A helical minibinder against a bacterial DUF2383 domain-containing protein

The surface that the binder covers is a mostly helical face of a bacterial DUF2383 domain-containing protein, with a stretch of hydrophobic and small side chains next to a more polar, charged patch. The binder has 68 residues and forms two helices joined by a short loop. Nothing here has been measured: the structures and the effect of every swap come from structure prediction.

Target: MTDAHLTVAHFLQSQAEAILTESREAIGRAHLANYERIGHEQTWQRLQSLFDLVRQCIHDRNLTPMRSQARMIAGERFAAGFDLGEVQTAFNVLEEAIWTRLIKEMPPAQLAEALALVSTVLGAGKDMLARTYVNLASRAHLPSLNVPELFAGTEG

Starting binder: SFLEAYRAELQSRLDEKREILVILKAVYKENKDDLSPKERAAYENYIDVLEDQIADLKRQIAEVDALL

Folding the sequences together gives this model.
């Protein structure tokens, strides 16, 4: 009753299969021409892991696990050459699936707080993704560290 | 480019928050008389947060556009 974060966490668990199915379908629609060989199974596992993390952060009222995971994902994807928009697709798709379900199924008395909790957790993740990308891009242009020039062959 | 991808993400966030704000205001208007003071405050506080976030996203998009 006064534990909205527990109510929302339990709601998300009760809707997990529906939310994840809708999210996977949305990724498929968004990437129709870009339907990748990385596969539906990897996409599902990434969505499920992110969804479980959202539930955990809401249940525990703790954003640290989301921020830590987002920083790690950003580092890996930046190194692999993915742009920020590609990396954030799973977050955006999952957030839309969740708030669509909340609007449809959550009683009005609880809706505003439920939306606020979900938006806060996923927003923290997306903010950390973007912040990490900016930091990595800035460090790649630091004049005091130029690894390619160290191997430019001036010593032959 | 990174800036173009970042702008697209900011625009996507802006569109989403605008949509949520419209829906949240409509649900609040429809149900306000049936909500407790605490529940009304949750709506009013989150509406305020959304409006602030929308304004901030607009500023960020303008800053990115100036760099493009």
């Amino acid at each position: 009753m006064t534990d909205a974060h527990l109510t929302v966490a339990h709601f998300l668990q009760s809707q997990a299969e529906a939310i994840l199915t809708e999210s996977r379908e949305a990724i498929g629609r968004a990437h129709l021409a870009n339907y990748e060989r990385i596969g539906h199974e990897q996409t599902w596992q990434r969505l499920q892991s992110l969804f479980d993390l959202v539930r955990q952060c809401i249940h525990d009222r703790n954003l640290t696990p989301m921020r830590s995971q987002a920083r790690m994902i950003a580092g890996e994807r930046f190194a692999a050459g993915f742009d920020l928009g590609e990396v954030q697709t799973a977050f955006n798709v999952l957030e839309e699936a969740i708030w669509t379900r909340l609007i449809k199924e959550m009683p009005p008395a609880q809706l505003a707080e439920a939306l606020a909790l979900v938006s806060t957790v996923l927003g923290a993740g997306k903010d950390m993704l973007a912040r990490t990308y900016v930091n990595l891009a800035s460090r790649a242009h630091l004049p005091s560290l130029n690894v390619p020039e160290l191997f430019a062959g001036t010593e032959g | 480019s990174f800036l173009e991808a970042y702008r697209a993400e900011l625009q996507s966030r802006l569109d989403e928050k605008r949509e949520i704000l419209v829906i949240l205001k409509a649900v609040y208007k429809e149900n306000k008389d049936d909500l407790s003071p605490k529940e009304r405050a949750a709506y009013e506080n989150y509406i305020d947060v959304l409006e602030d976030q929308i304004a901030d996203l607009k500023r960020q998009i303008a800053e990115v556009d100036a760099l493009l």

At the outset, binder helix 1 runs from target V134 and L84, past D127 and W99, to P108. Helix 2 returns along target A109, A112 and S119. Each mutant is compared with the parent, meaning the best design so far, and its swaps are carried forward only if it improves on that parent.

1. L67Q is computed to be unfavorable. Binder L67, near the end of helix 2, has no lasting contact with the target, and the glutamine only grazes target L145 and L150. Elsewhere, binder E16 loses its hydrogen bond to target W99, although the contacts do not show why so distant a swap would cause this.

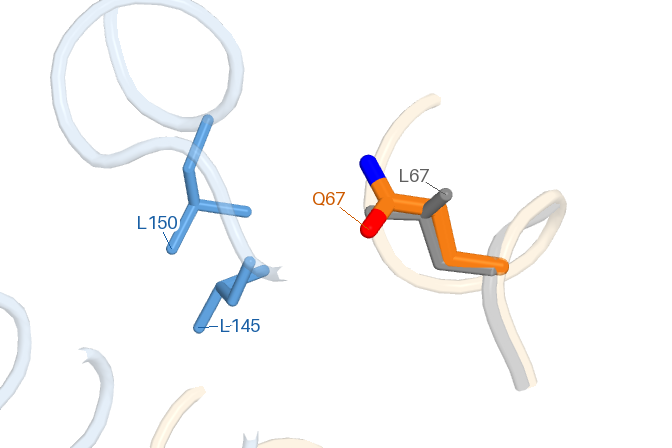
L67Q near target L145 and L150, with the old binder overlaid on the new pose; in the close-ups the old side chain is gray, the new one orange and target residues blue. Dashes in these pictures mark polar contacts in a single prediction; the text counts only contacts that most of the models share.

2. R13K+I23L+E39F is computed to be strongly unfavorable, and the binder cannot be placed reliably. In the parent, R13 forms a salt bridge with target D127 and a hydrogen bond to the backbone of target K126, while I23 and E39 rest on target I103 and A109. Lysine keeps the charge but lacks arginine's reach and spread of hydrogen bond donors. That may matter, but the three swaps cannot be separated.

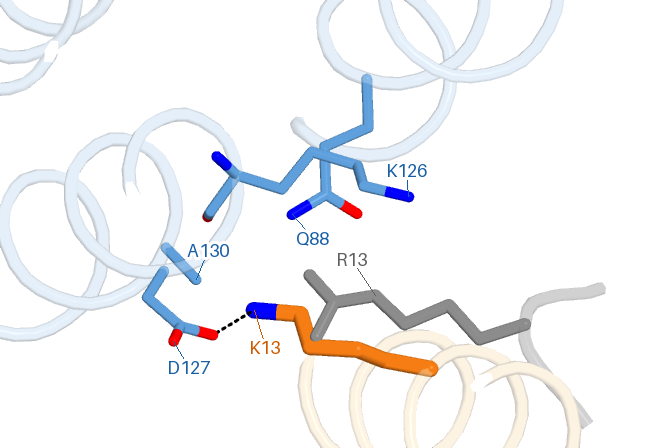
R13K with target Q88, K126, D127 and A130.

3. For R13H+E19S+L24D, the computed effect is highly unfavorable, again with no dependable pose. The swaps remove the charge paired with target D127, shorten a side chain lying on target W99, and put a carboxylate where leucine meets target A112. Burying an unpaired charge is generally costly, but any of the three could contribute.

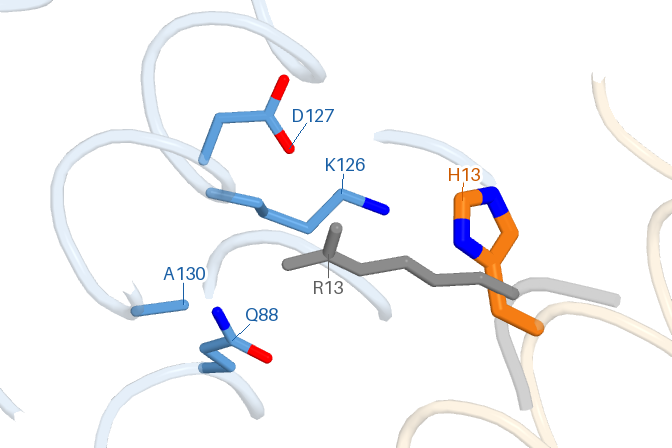
R13H, overlaid on the parent's pose, with target Q88, K126, D127 and A130.

4. Y43W alone is computed to be very unfavorable, leaving the binding mode uncertain. Binder Y43, in helix 2, fits against target P108 and A112 and donates a hydrogen bond to the P108 backbone. The wider indole probably does not fit this spot.

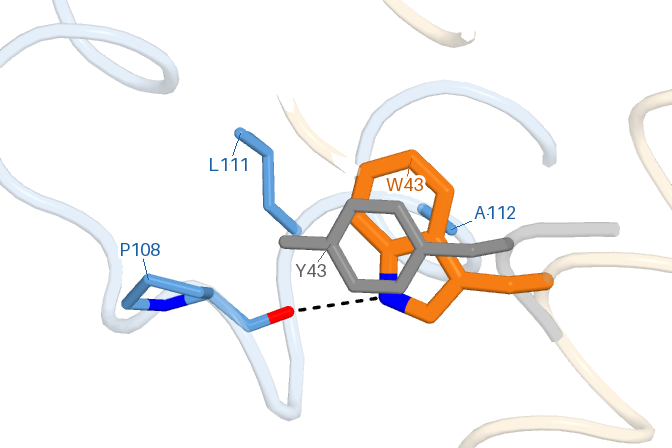
Y43W with target P108, L111 and A112.

5. R13E+Y46F+D48K comes out as unfavorable in the computation. Glutamate at binder position 13 cannot pair with the acidic target D127 and only brushes target K126. Binder F46 still lies on target L115 and A116, and touches S119 without the former hydrogen bond, while position 48 stays clear of the target. Binder E16 also loses its hydrogen bond to target W99, and E19 its packing there. The charge reversal at position 13 is a plausible but unisolated cause.

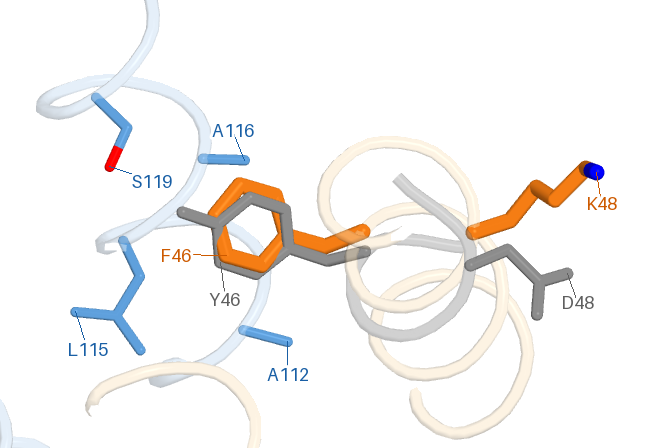
Y46F and D48K with target A112, L115, A116 and S119.

6. The single swap L24F is computed to be strongly unfavorable. Leucine, in helix 1, sits on target A112, whereas phenylalanine also reaches target L111 and L115, and the binder shifts. Binder Y46 gains packing on target S119, but V27 leaves target L111, E19 leaves target W99, and the E16 hydrogen bond to W99 breaks. The ring appears to win local contact at the expense of the whole helix's seating.

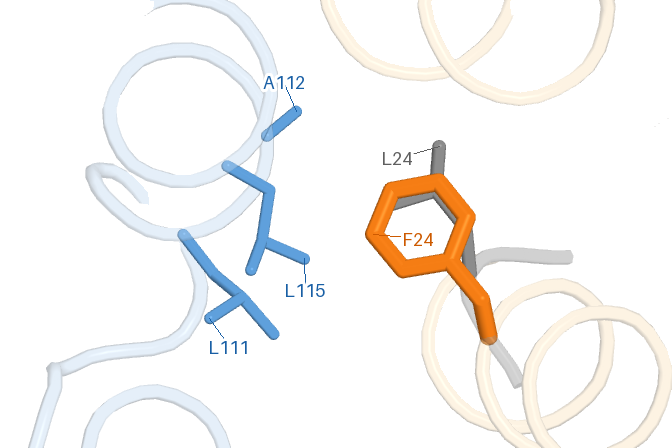
L24F with target L111, A112 and L115.

7. E16L+E19K+L67Q is computed to be favorable and becomes the parent. Binder E16 hydrogen bonds to target W99 but lies close to the like charge of target E95; leucine simply packs against E95. Binder K19 keeps the contact with W99 and adds a salt bridge to target E96. Binder Q67 grazes target L145 and N146, and F2 gains target A137. Since L67Q is unfavorable alone, the benefit probably comes from making helix 1 less negative opposite an acidic patch.

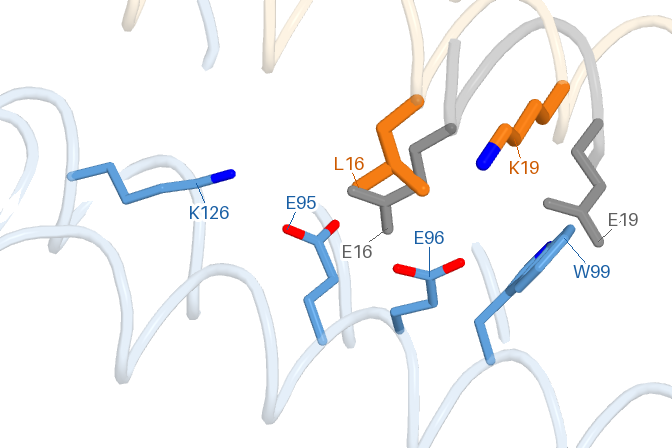
E16L and E19K with target E95, E96, W99 and K126.

8. On this parent, R13H is computed to be unfavorable. Histidine keeps a hydrogen bond to target Q88 and packing on target K126, but loses the arginine's salt bridges to target D127 and E155 and its bond to the K126 backbone. The shorter, mostly neutral side chain seems to give up these interactions without offering anything in return.

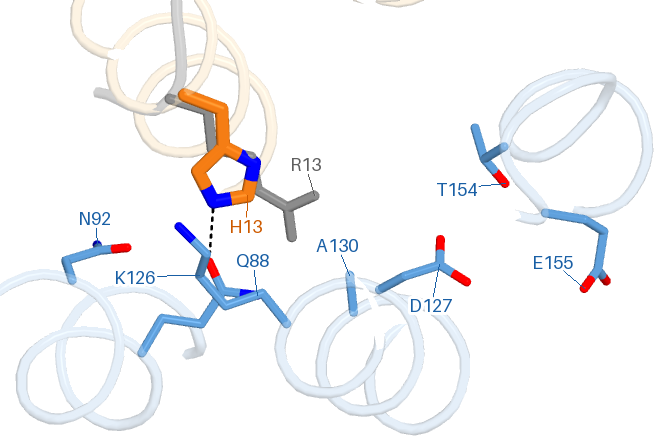
R13H with target Q88, K126, D127 and E155.

9. An unfavorable effect is computed for F2K+K17R+I23A. Binder F2 lies on target Y133, V134 and A137, and lysine holds none of them. Binder R17 trades a salt bridge to target E155 for one to E95, close to the like charge of target K126. Binder A23 keeps target I103 but loses W99. The pose moves, and binder R13 parts from target D127. Lost hydrophobic packing may be responsible, though no swap is isolated.

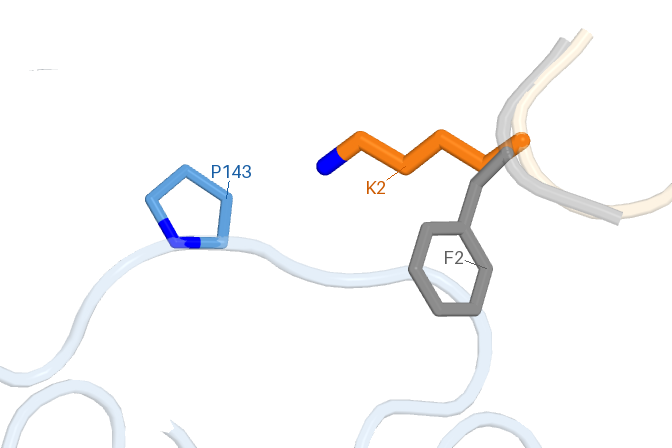
F2K near target P143, with the old binder overlaid on the new pose.

10. E9K+Y43D+V64P is computed to be highly unfavorable, and no reliable complex emerges. Lysine replaces a glutamate that packs on target Q88 and hydrogen bonds to target N92. Aspartate removes the ring lying on target P108 and A112. Proline enters helix 2 at a position in marginal contact with target L150, where it could disrupt the fold. Each is a possible cause.

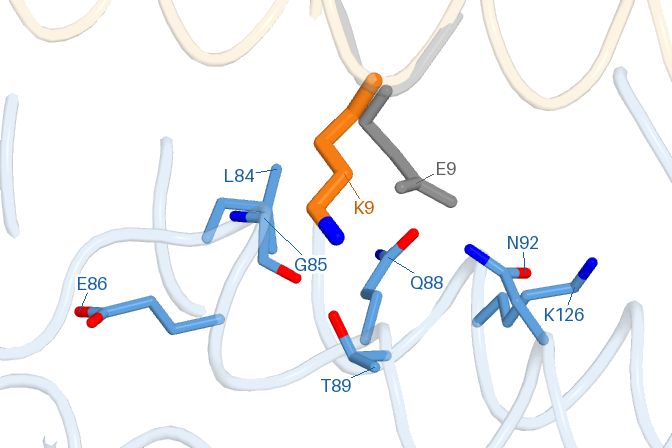
E9K, overlaid on the parent's pose, with target L84, Q88, N92 and K126.

11. The computed effect of A5N+I20L+K38R is favorable, and all three swaps are retained. Binder N5 touches target D83, as alanine does. Binder L20 stays on target W99 and also reaches L115, while R38 forms a salt bridge with target E113 from a previously uninvolved position. Binder S12 and L16 gain contact with target N92, and R13 loses its bond to the target K126 backbone. Fuller packing and the new charge pair could each help.

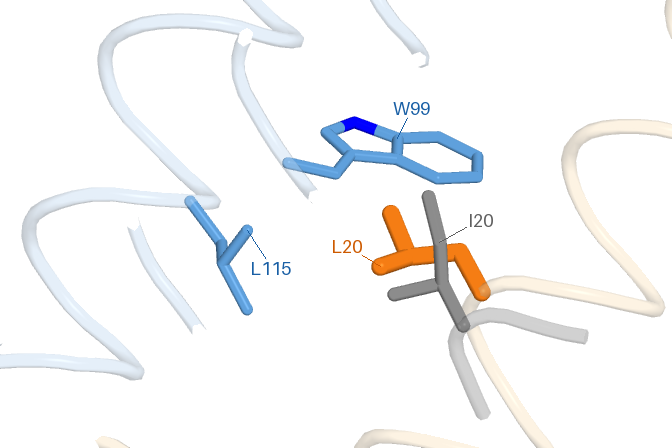
I20L with target W99 and L115.

12. E9A is computed to be favorable, so it joins the parent. The glutamate packs on target L84 and Q88 and hydrogen bonds to Q88. Alanine keeps the L84 contact and bonds to Q88 through its backbone. Binder R13 now packs on Q88 and R38 on target M1, while S12 loses its hydrogen bond to target N92. A small, uncharged side chain may let helix 1 settle more comfortably here.

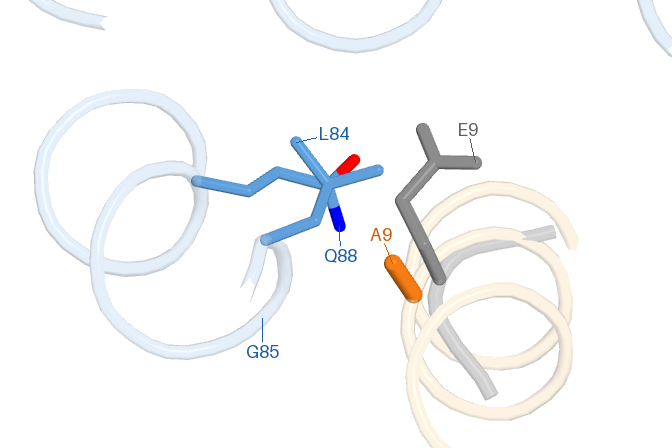
E9A with target L84, G85 and Q88.

13. E39Y is computed to be essentially neutral, and the parent stands. Either side chain rests on target A109, and binder R38 loses its contact with target M1. The ring finds no additional partner, which suggests an undemanding position at the edge of the interface.

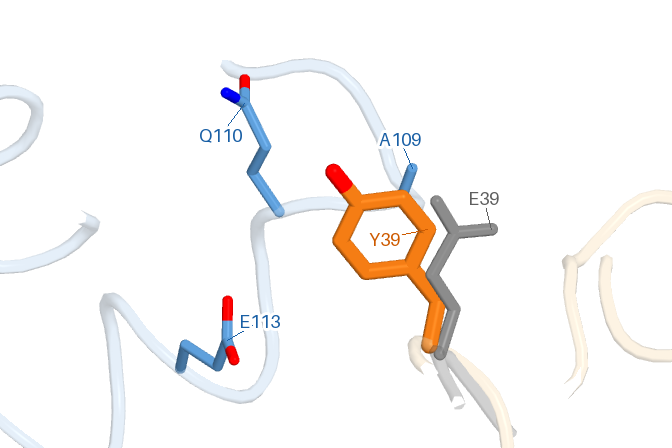
E39Y with target A109, Q110 and E113.

14. With L16F+L24A+L35K, the computed result is very unfavorable and the pose is unresolved. In the parent, L16 fits among target N92, E96 and W99, L24 lies on target A112, and L35, in the loop, covers target A109. The mutant enlarges the first, trims the second and charges the third. The result is consistent with a narrow size preference at binder position 24, but does not establish it.

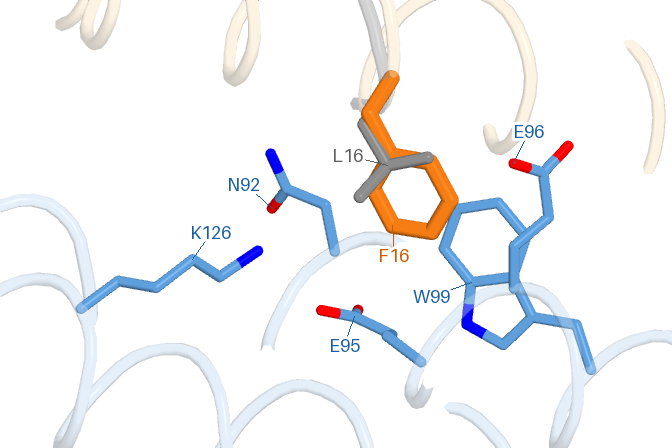
L16F, overlaid on the parent's pose, with target N92, E95, E96 and W99.

15. N5H+R13Y+Y46L is computed to make little difference and is not kept. Binder H5 remains on target D83. Binder Y13 packs on target K126 without the salt bridges to D127 and E155. Binder L46 loses the hydrogen bond to target S119, keeps L115 and A116, and adds W99. Helix 1 contacts also rearrange, with binder L24 gaining target W99 and I23 leaving target I103. Arginine is therefore replaceable in this combination, perhaps because new packing compensates.

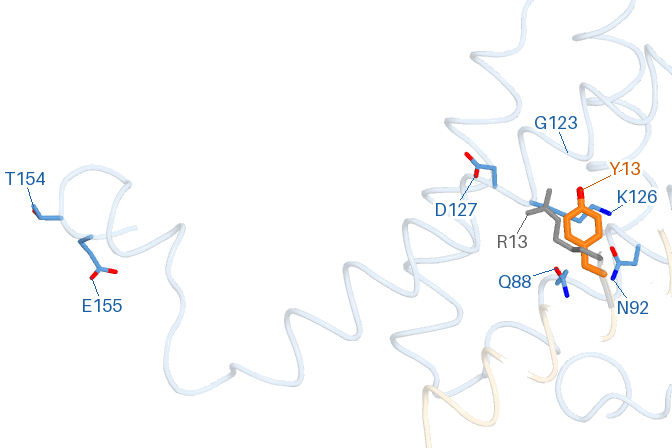
R13Y with target Q88, K126, D127 and E155.

16. No appreciable change is computed for E39A+Y43F+Q67I, so the parent remains. Binder A39 still touches target A109. Binder F43 keeps target A112 but loses both packing and hydrogen bonding with P108. Binder I67 gives up the glutamine's contacts with target N146 and L150, and E63 moves away from the like charge of target E149. Unless these effects cancel, the size of the ring at position 43 matters more than its hydroxyl.

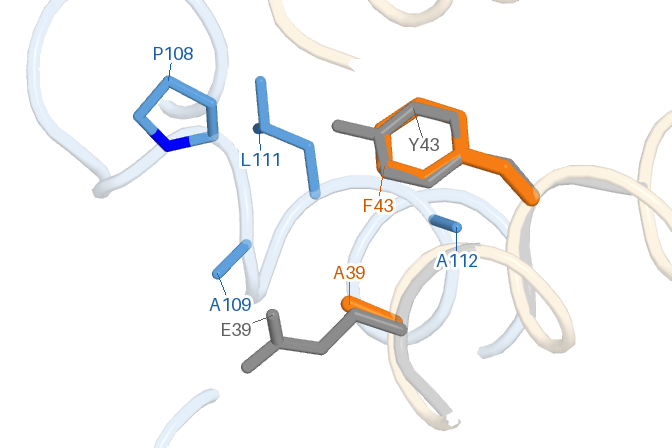
Y43F and E39A with target P108, A109, L111 and A112.

The best design overall is mutant 12, which carries A5N+E9A+E16L+E19K+I20L+K38R+L67Q. It is computed to be far more favorable than the starting binder, and its interface is predicted with confidence.

Final binder: SFLENYRAALQSRLDLKRKLLVILKAVYKENKDDLSPRERAAYENYIDVLEDQIADLKRQIAEVDAQL

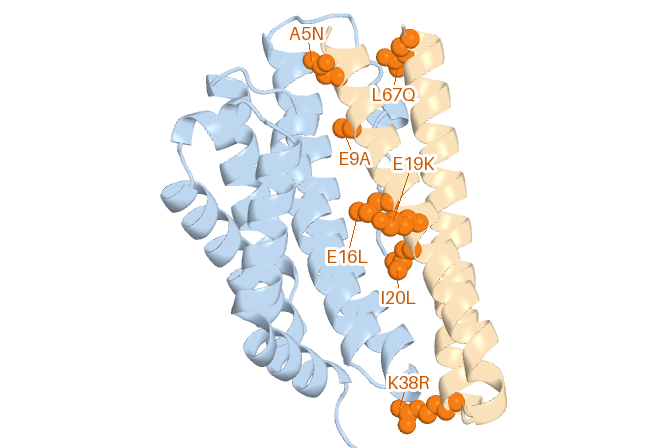
The final complex, with the target pale blue, the binder pale orange and the side chains that differ from the start as orange spheres.

Against this target, the predictions favor closely fitted hydrophobic side chains along binder helix 1. L16, L20, I23, L24 and V27 cover the target surface around W99, I103, L111, A112 and L115, while F2 and Y6 lie against target V134. Position 9 does well with alanine beside target L84 and Q88. On helix 2, position 43 suits tyrosine or, apparently, phenylalanine over target A112, and position 46 carries a large hydrophobic residue against target L115 and A116. The far end of that helix meets the target's C-terminal loop, and position 39 accepts small or large residues.

The predictions also favor positive charge opposite the target's acidic residues: binder K19 at target E96, and binder R13 and K17 at the patch formed by target D127 and E155. Tyrosine can stand in at position 13 in one combination. They disfavor histidine at binder position 13 and extra bulk at positions 24 and 43. Less certainly, because the swaps come in groups, they disfavor acids at positions 13, 16, 19, 24 and 43, lysine at positions 2 and 9, and proline within helix 2.